Fitting a nanobody to a helical patch on an HPt domain protein

How can a binder cover oily side chains while also satisfying the charged ones beside them? That is the problem posed by this site on an HPt domain-containing protein from Pseudoduganella rivuli, where helices and a short loop mix hydrophobic, aromatic and ionizable residues. The binder is a nanobody, numbered sequentially along its chain. Every structure and outcome here is computed, so each verdict reflects a prediction and not an experiment.

Target sequence: MRWNSVAACRMAWCFSPNLSISMKCAAMCAPAAPRPCASACATPPRFPSMAYRHIDPSKLLATVGGDVAGYRQLAGIYLATTPAIHEQLQQALAGGDCQRTARACHTLKTSVLLVGASEFGDMLQALERFAQHDEQAVLPLARAEVARLFSLVEEEVRQSLSD

Starting nanobody: QVQLQESGGGLVQAGGSLRLSCAVSGIDFEKARLYWYRQAPGKQRELVAIIDENWLPLYADSAKGRFTISRDNTKNTVYLQMDNLKPEDTAVYYCNARRGFASYWGQGTQVTVSS

The starting design is the current lead until a mutant displaces it. Mutations are always in the binder.

Q: What does Y to L at position 35, in CDR1, do?

A: The mutant is predicted to bind far worse. Y35 packs against the target's E135 and hydrogen bonds to it, whereas the leucine version cannot be placed reliably. Leucine has no hydroxyl to offer a carboxylate, which may explain the loss.

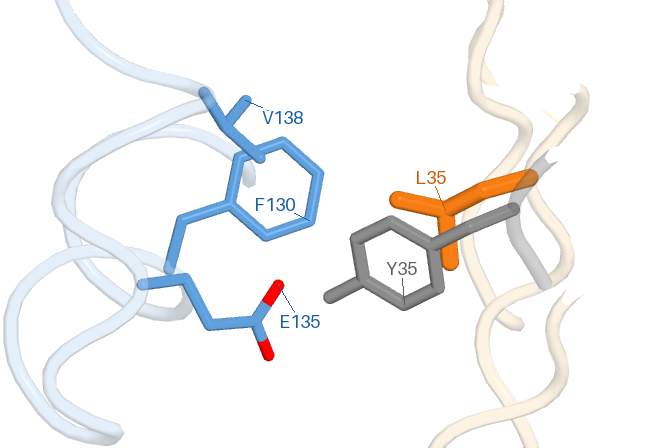
Y to L at position 35, with the old side chain gray, the new one orange and target F130, E135 and V138 blue. Only one of the repeated predictions is pictured each time, with dashes for its possible hydrogen bonds; the text goes by what most predictions agree on, which may be fewer bonds.

Q: How does I to L at position 50, in CDR2, fare?

A: The modelled interface improves, and this mutant becomes the current lead. Both isomers rest on target F130 and V138, but binder D52 now forms a salt bridge with target R129. Moving the branch away from the backbone may let the loop settle more comfortably.

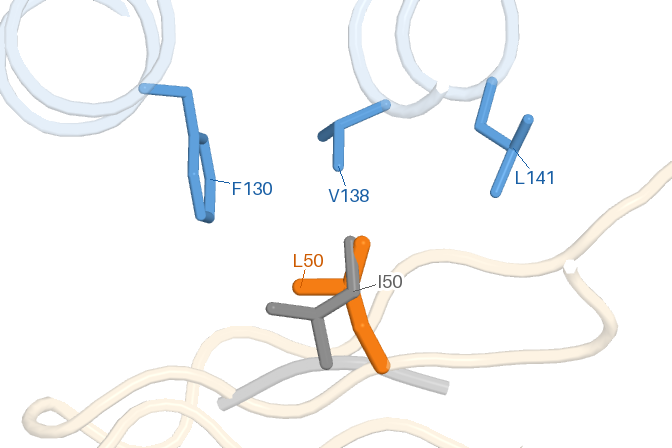
I to L at position 50, near target F130, V138 and L141.

Q: What follows from R to T at position 33, D to H at position 52 and F to K at position 101?

A: Predicted binding is much worse, with no dependable pose. In the current lead, R33 pairs with target E135 and lies against F130 and H133, D52 pairs with target R129, and F101 in CDR3 leans on target H133. This mutant alone cannot show which loss matters.

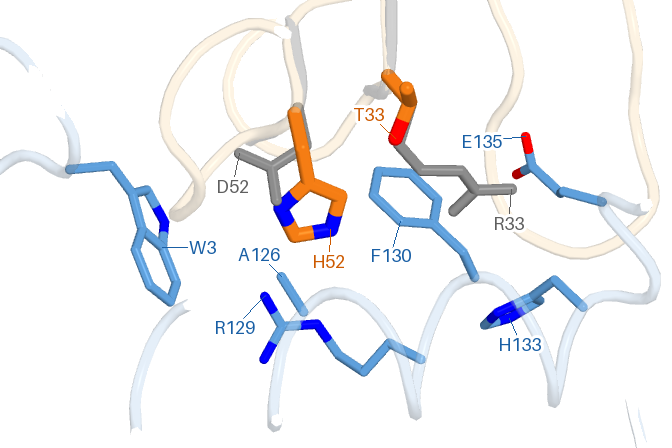
R to T at position 33 and D to H at position 52, overlaid on the earlier pose near target R129, F130, H133 and E135.

Q: And F to K at position 101 by itself?

A: The modelled interface deteriorates sharply. F101 packs on target H133, while lysine finds no lasting partner, perhaps because a flexible chain replaces a flat ring poorly. This mutation could by itself account for the previous result.

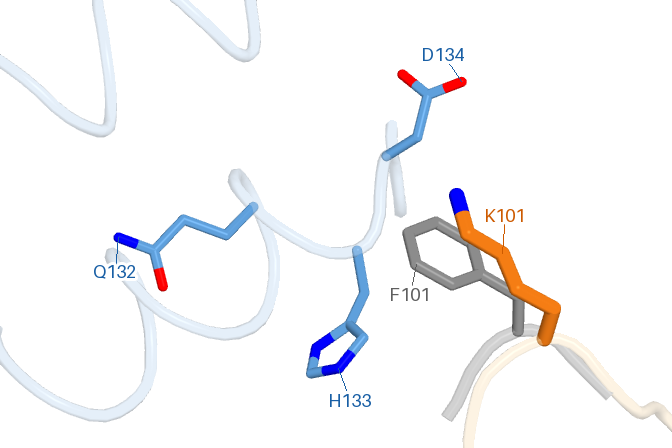
F to K at position 101, beside target Q132, H133 and D134.

Q: What about Y to N at position 35, Y to M at position 59 and R to Y at position 98?

A: This mutant is predicted to bind far worse, and its placement is uncertain. It replaces Y35 and R98, which make a hydrogen bond and a salt bridge to target E135, whereas Y59 only grazes target L141. Disrupting the glutamate's partners is the likely cause, though no mutation is isolated.

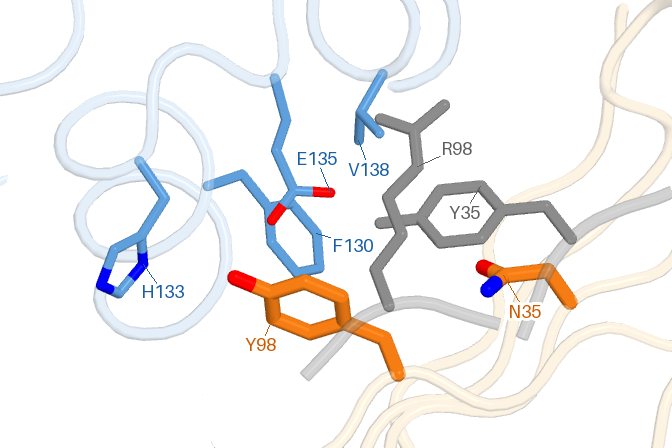
Y to N at position 35 and R to Y at position 98, around target F130, H133, E135 and V138.

Q: How do D to A at position 52, E to G at position 53 and F to R at position 101 combine?

A: The modelled interface deteriorates greatly, and the pose shifts. The salt bridges from D52 and E53 to target R129 disappear, although A52 still meets target F130. R101 does not keep the contact with target H133. The blame cannot be divided among the mutations.

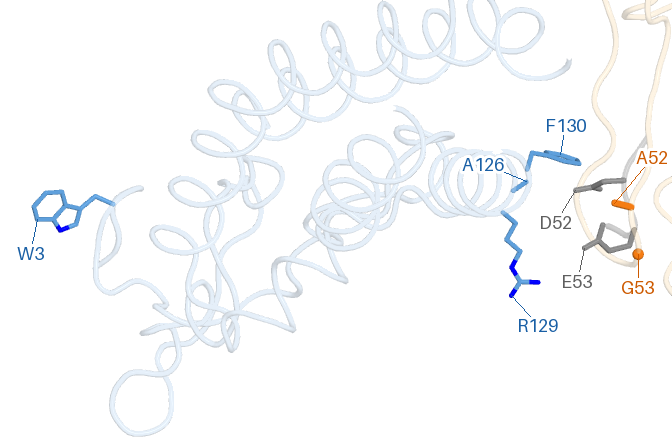
D to A at position 52 and E to G at position 53, near target A126, R129 and F130.

Q: What comes of R to T at position 33, D to H at position 52 and P to R at position 57?

A: Binding is predicted to be better, and all three mutations enter the current lead. T33 keeps contact with target F130 but gives up H133 and E135, while H52 lies against target A126 and F130. Neither position 52 nor E53 now pairs with target R129, and position 57 has no regular contact before or after. Packing may compensate for the lost salt bridges, but no single mutation earns the credit.

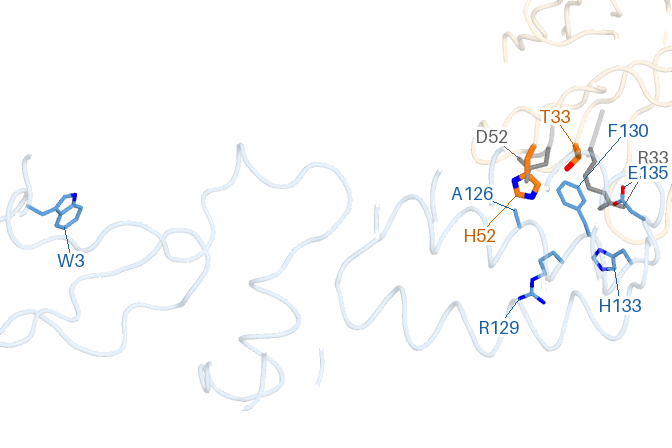
R to T at position 33 and D to H at position 52, near target A126, R129, F130 and E135.

Q: What is the effect of R to Q at position 98, in CDR3?

A: Predicted binding falls steeply. R98 packs along target E135 and forms a salt bridge with it, but the shorter, neutral glutamine hardly reaches it. Polarity alone seems insufficient.

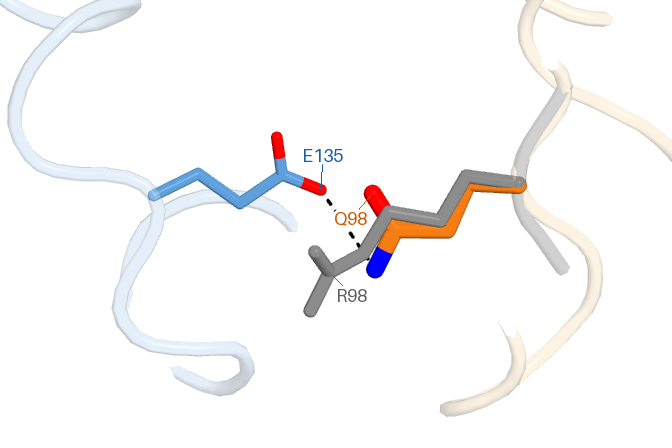
R to Q at position 98 beside target E135, with the old binder overlaid on the new pose.

Q: And R to A at position 98?

A: This mutant is also predicted to bind far worse. Alanine merely brushes target E135, and the salt bridge is gone. Together with glutamine, it suggests that arginine's charge and reach matter here.

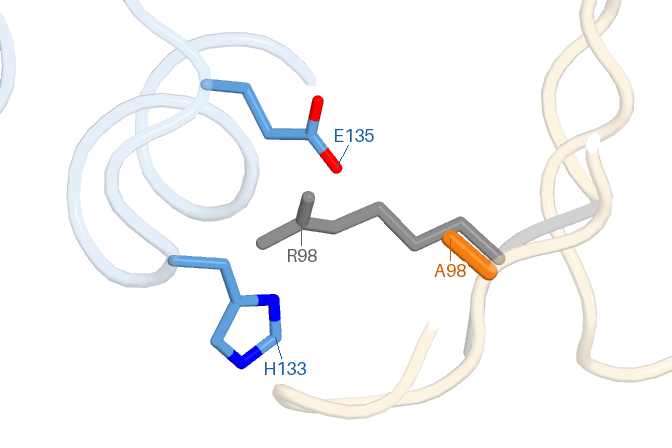
R to A at position 98, near target H133 and E135.

Q: What happens with L to F at position 50?

A: The modelled interface deteriorates. F50 keeps target F130 and V138 and adds L141, while binder Y35 gains target V138 and binder W55 gains target D122 and A126. However, T33 loses target F130 and H52 loses target A126. The larger ring may displace its neighbours, so extra contacts need not mean a better fit.

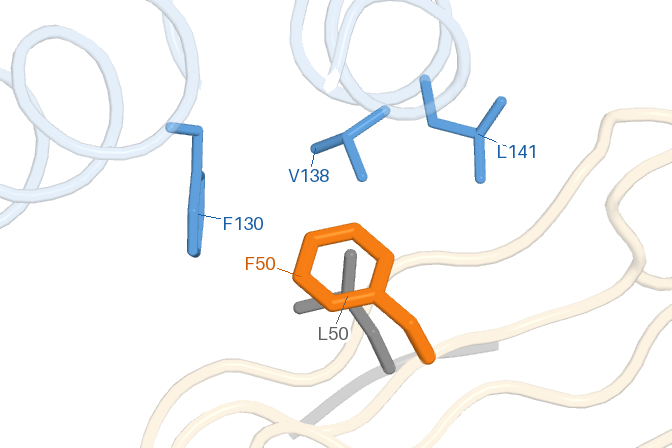
L to F at position 50, among target F130, V138 and L141.

Q: How does G to L at position 100, in CDR3, turn out?

A: It is predicted to bind worse. G100 lightly touches target H133, and leucine makes no persistent contact. The contacts explain little, though the loop may need glycine's backbone freedom.

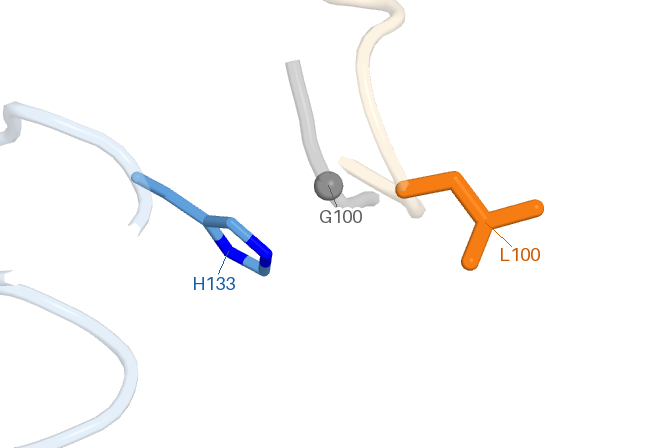
G to L at position 100, near target H133.

Q: What results from T to R at position 33, E to G at position 53 and F to R at position 101?

A: Predicted binding is about the same, so the current lead stays. R33 keeps target F130 and regains the salt bridge to E135. R101 packs on target H133, hydrogen bonds to the backbone of Q132 and pairs with D134. Position 53 stays clear of the target, while binder W55 gains target D122, M123 and A126, and H52 loses A126. Gains and costs may cancel, but the contacts do not show how.

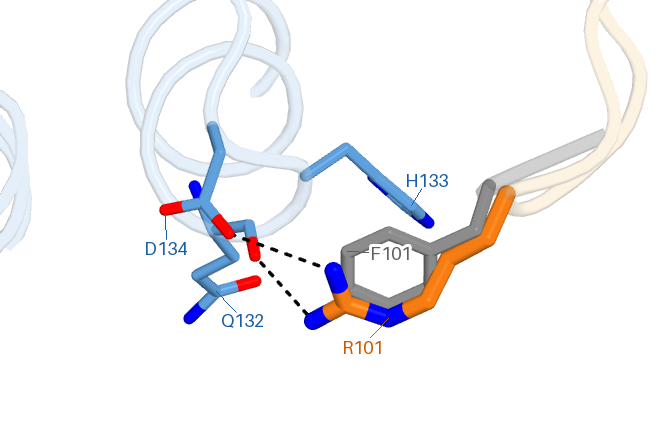
F to R at position 101, beside target Q132, H133 and D134.

Q: What does L to I at position 50 do in this background?

A: The mutant is predicted to bind worse. Isoleucine meets the same target residues, F130 and V138, and binder E53 even recovers its salt bridge to target R129. Leucine's advantage in both backgrounds points to side-chain shape.

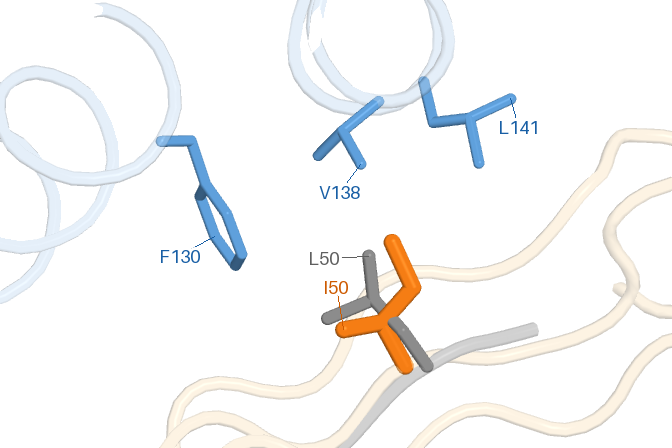
L to I at position 50, near target F130, V138 and L141.

Q: How about L to R at position 50?

A: The modelled interface deteriorates severely, and no trustworthy pose emerges. L50 sits against target F130 and V138, a nonpolar setting that probably cannot accommodate a long, charged side chain.

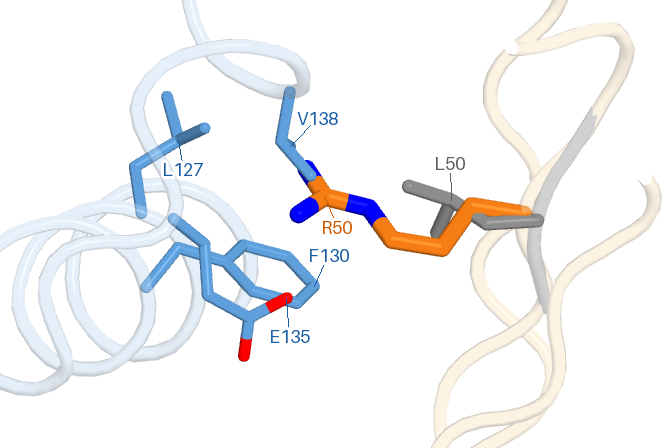
L to R at position 50, overlaid on the earlier pose near target L127, F130, E135 and V138.

Q: What does F to R at position 101 do alone?

A: The modelled interface is essentially unchanged in quality, and F101 is kept. Arginine preserves the packing on target H133 and adds bonds to D134 and the Q132 backbone, which may only repay the cost of shedding water. Its flat guanidinium group might mimic a ring as lysine cannot, although lysine was tested in an earlier background.

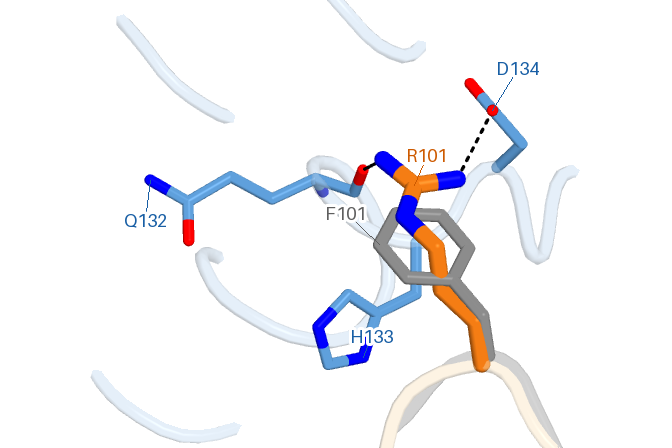
F to R at position 101 beside target Q132, H133 and D134, with the old binder overlaid on the new pose.

Q: How does L to M at position 50 compare?

A: Binding is predicted to be much worse. Methionine keeps target F130 but loses V138, which binder Y35 now contacts. An unbranched chain apparently fills this space poorly despite being hydrophobic.

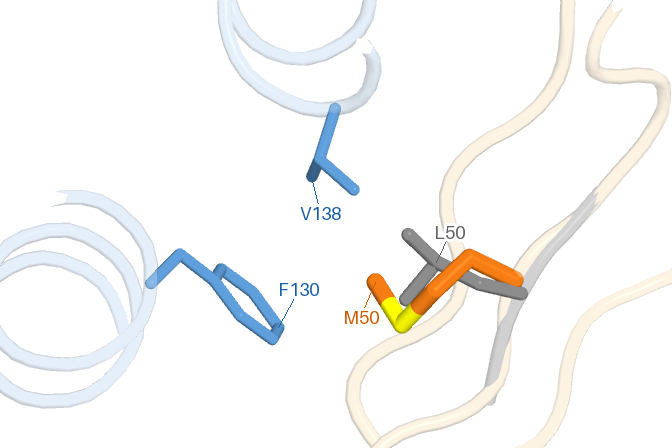
L to M at position 50, near target F130 and V138.

Q: What about L to S at position 50, Y to F at position 59 and F to L at position 101?

A: This mutant is predicted to bind far worse and cannot be positioned with confidence. It replaces L50 on target F130 and V138, F101 on target H133, and Y59 at the edge of target L141. Positions 50 and 101 are both sensitive, so either could be responsible.

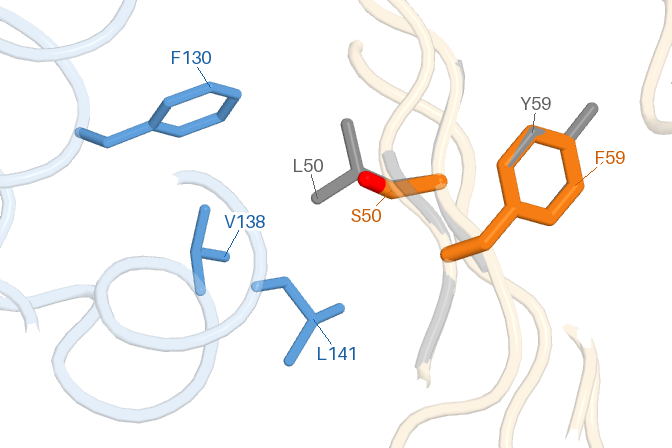
L to S at position 50 and Y to F at position 59, overlaid on the earlier pose near target F130, V138 and L141.

Q: What does E to G at position 53, in CDR2, do alone?

A: The modelled interface improves, and the mutant becomes the current lead. Neither residue holds a contact with the target, but binder W55 now packs on target D122, M123 and A126, while L50 lets go of target F130 and H52 of A126. Glycine may free the loop to seat the tryptophan. Similar W55 contacts appear in mutants that do not improve, so they are probably only part of the explanation.

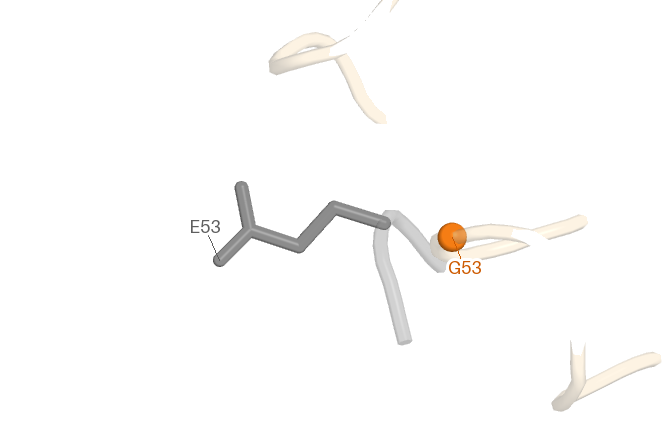
E to G at position 53, with no target residue close enough to be drawn.

This mutant is the best design overall, carrying T33, L50, H52, G53 and R57. It is predicted to bind far better than the start, with a confidently modelled interface.

Final nanobody: QVQLQESGGGLVQAGGSLRLSCAVSGIDFEKATLYWYRQAPGKQRELVALIHGNWLRLYADSAKGRFTISRDNTKNTVYLQMDNLKPEDTAVYYCNARRGFASYWGQGTQVTVSS

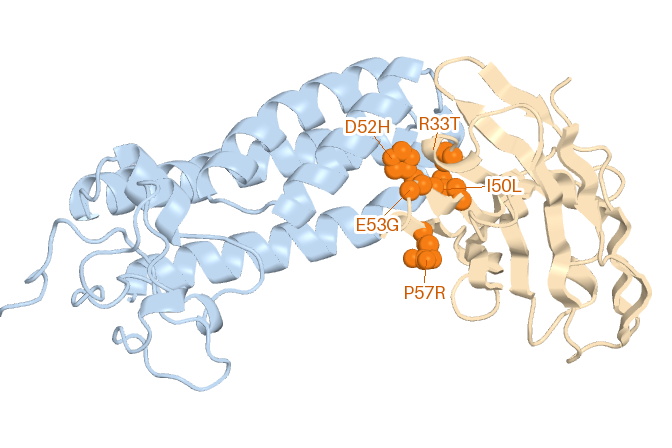
The final complex, with the target pale blue, the binder pale orange and side chains that differ from the start as orange spheres.

What does this target want? The predictions favor meeting its E135 with a hydrogen-bonding tyrosine at binder position 35 and a long, positive arginine at 98. Against its V138 they favor leucine at 50 over isoleucine, phenylalanine, methionine or arginine. Its H133 suits a flat group at 101, either phenylalanine or, in a suitable background, arginine.

Binder T33 and H52 cover target F130, and W55 and L56 cover the helix around target M123. Binder L47 and L58 extend the hydrophobic contact around target L141, although 47, 55, 56 and 58 are never varied. The predictions favor glycine at 53 and 100 and do not require salt bridges to target R129. They disfavor removing Y35 or R98, placing lysine at 101, and changing the shape or charge of the side chain at 50.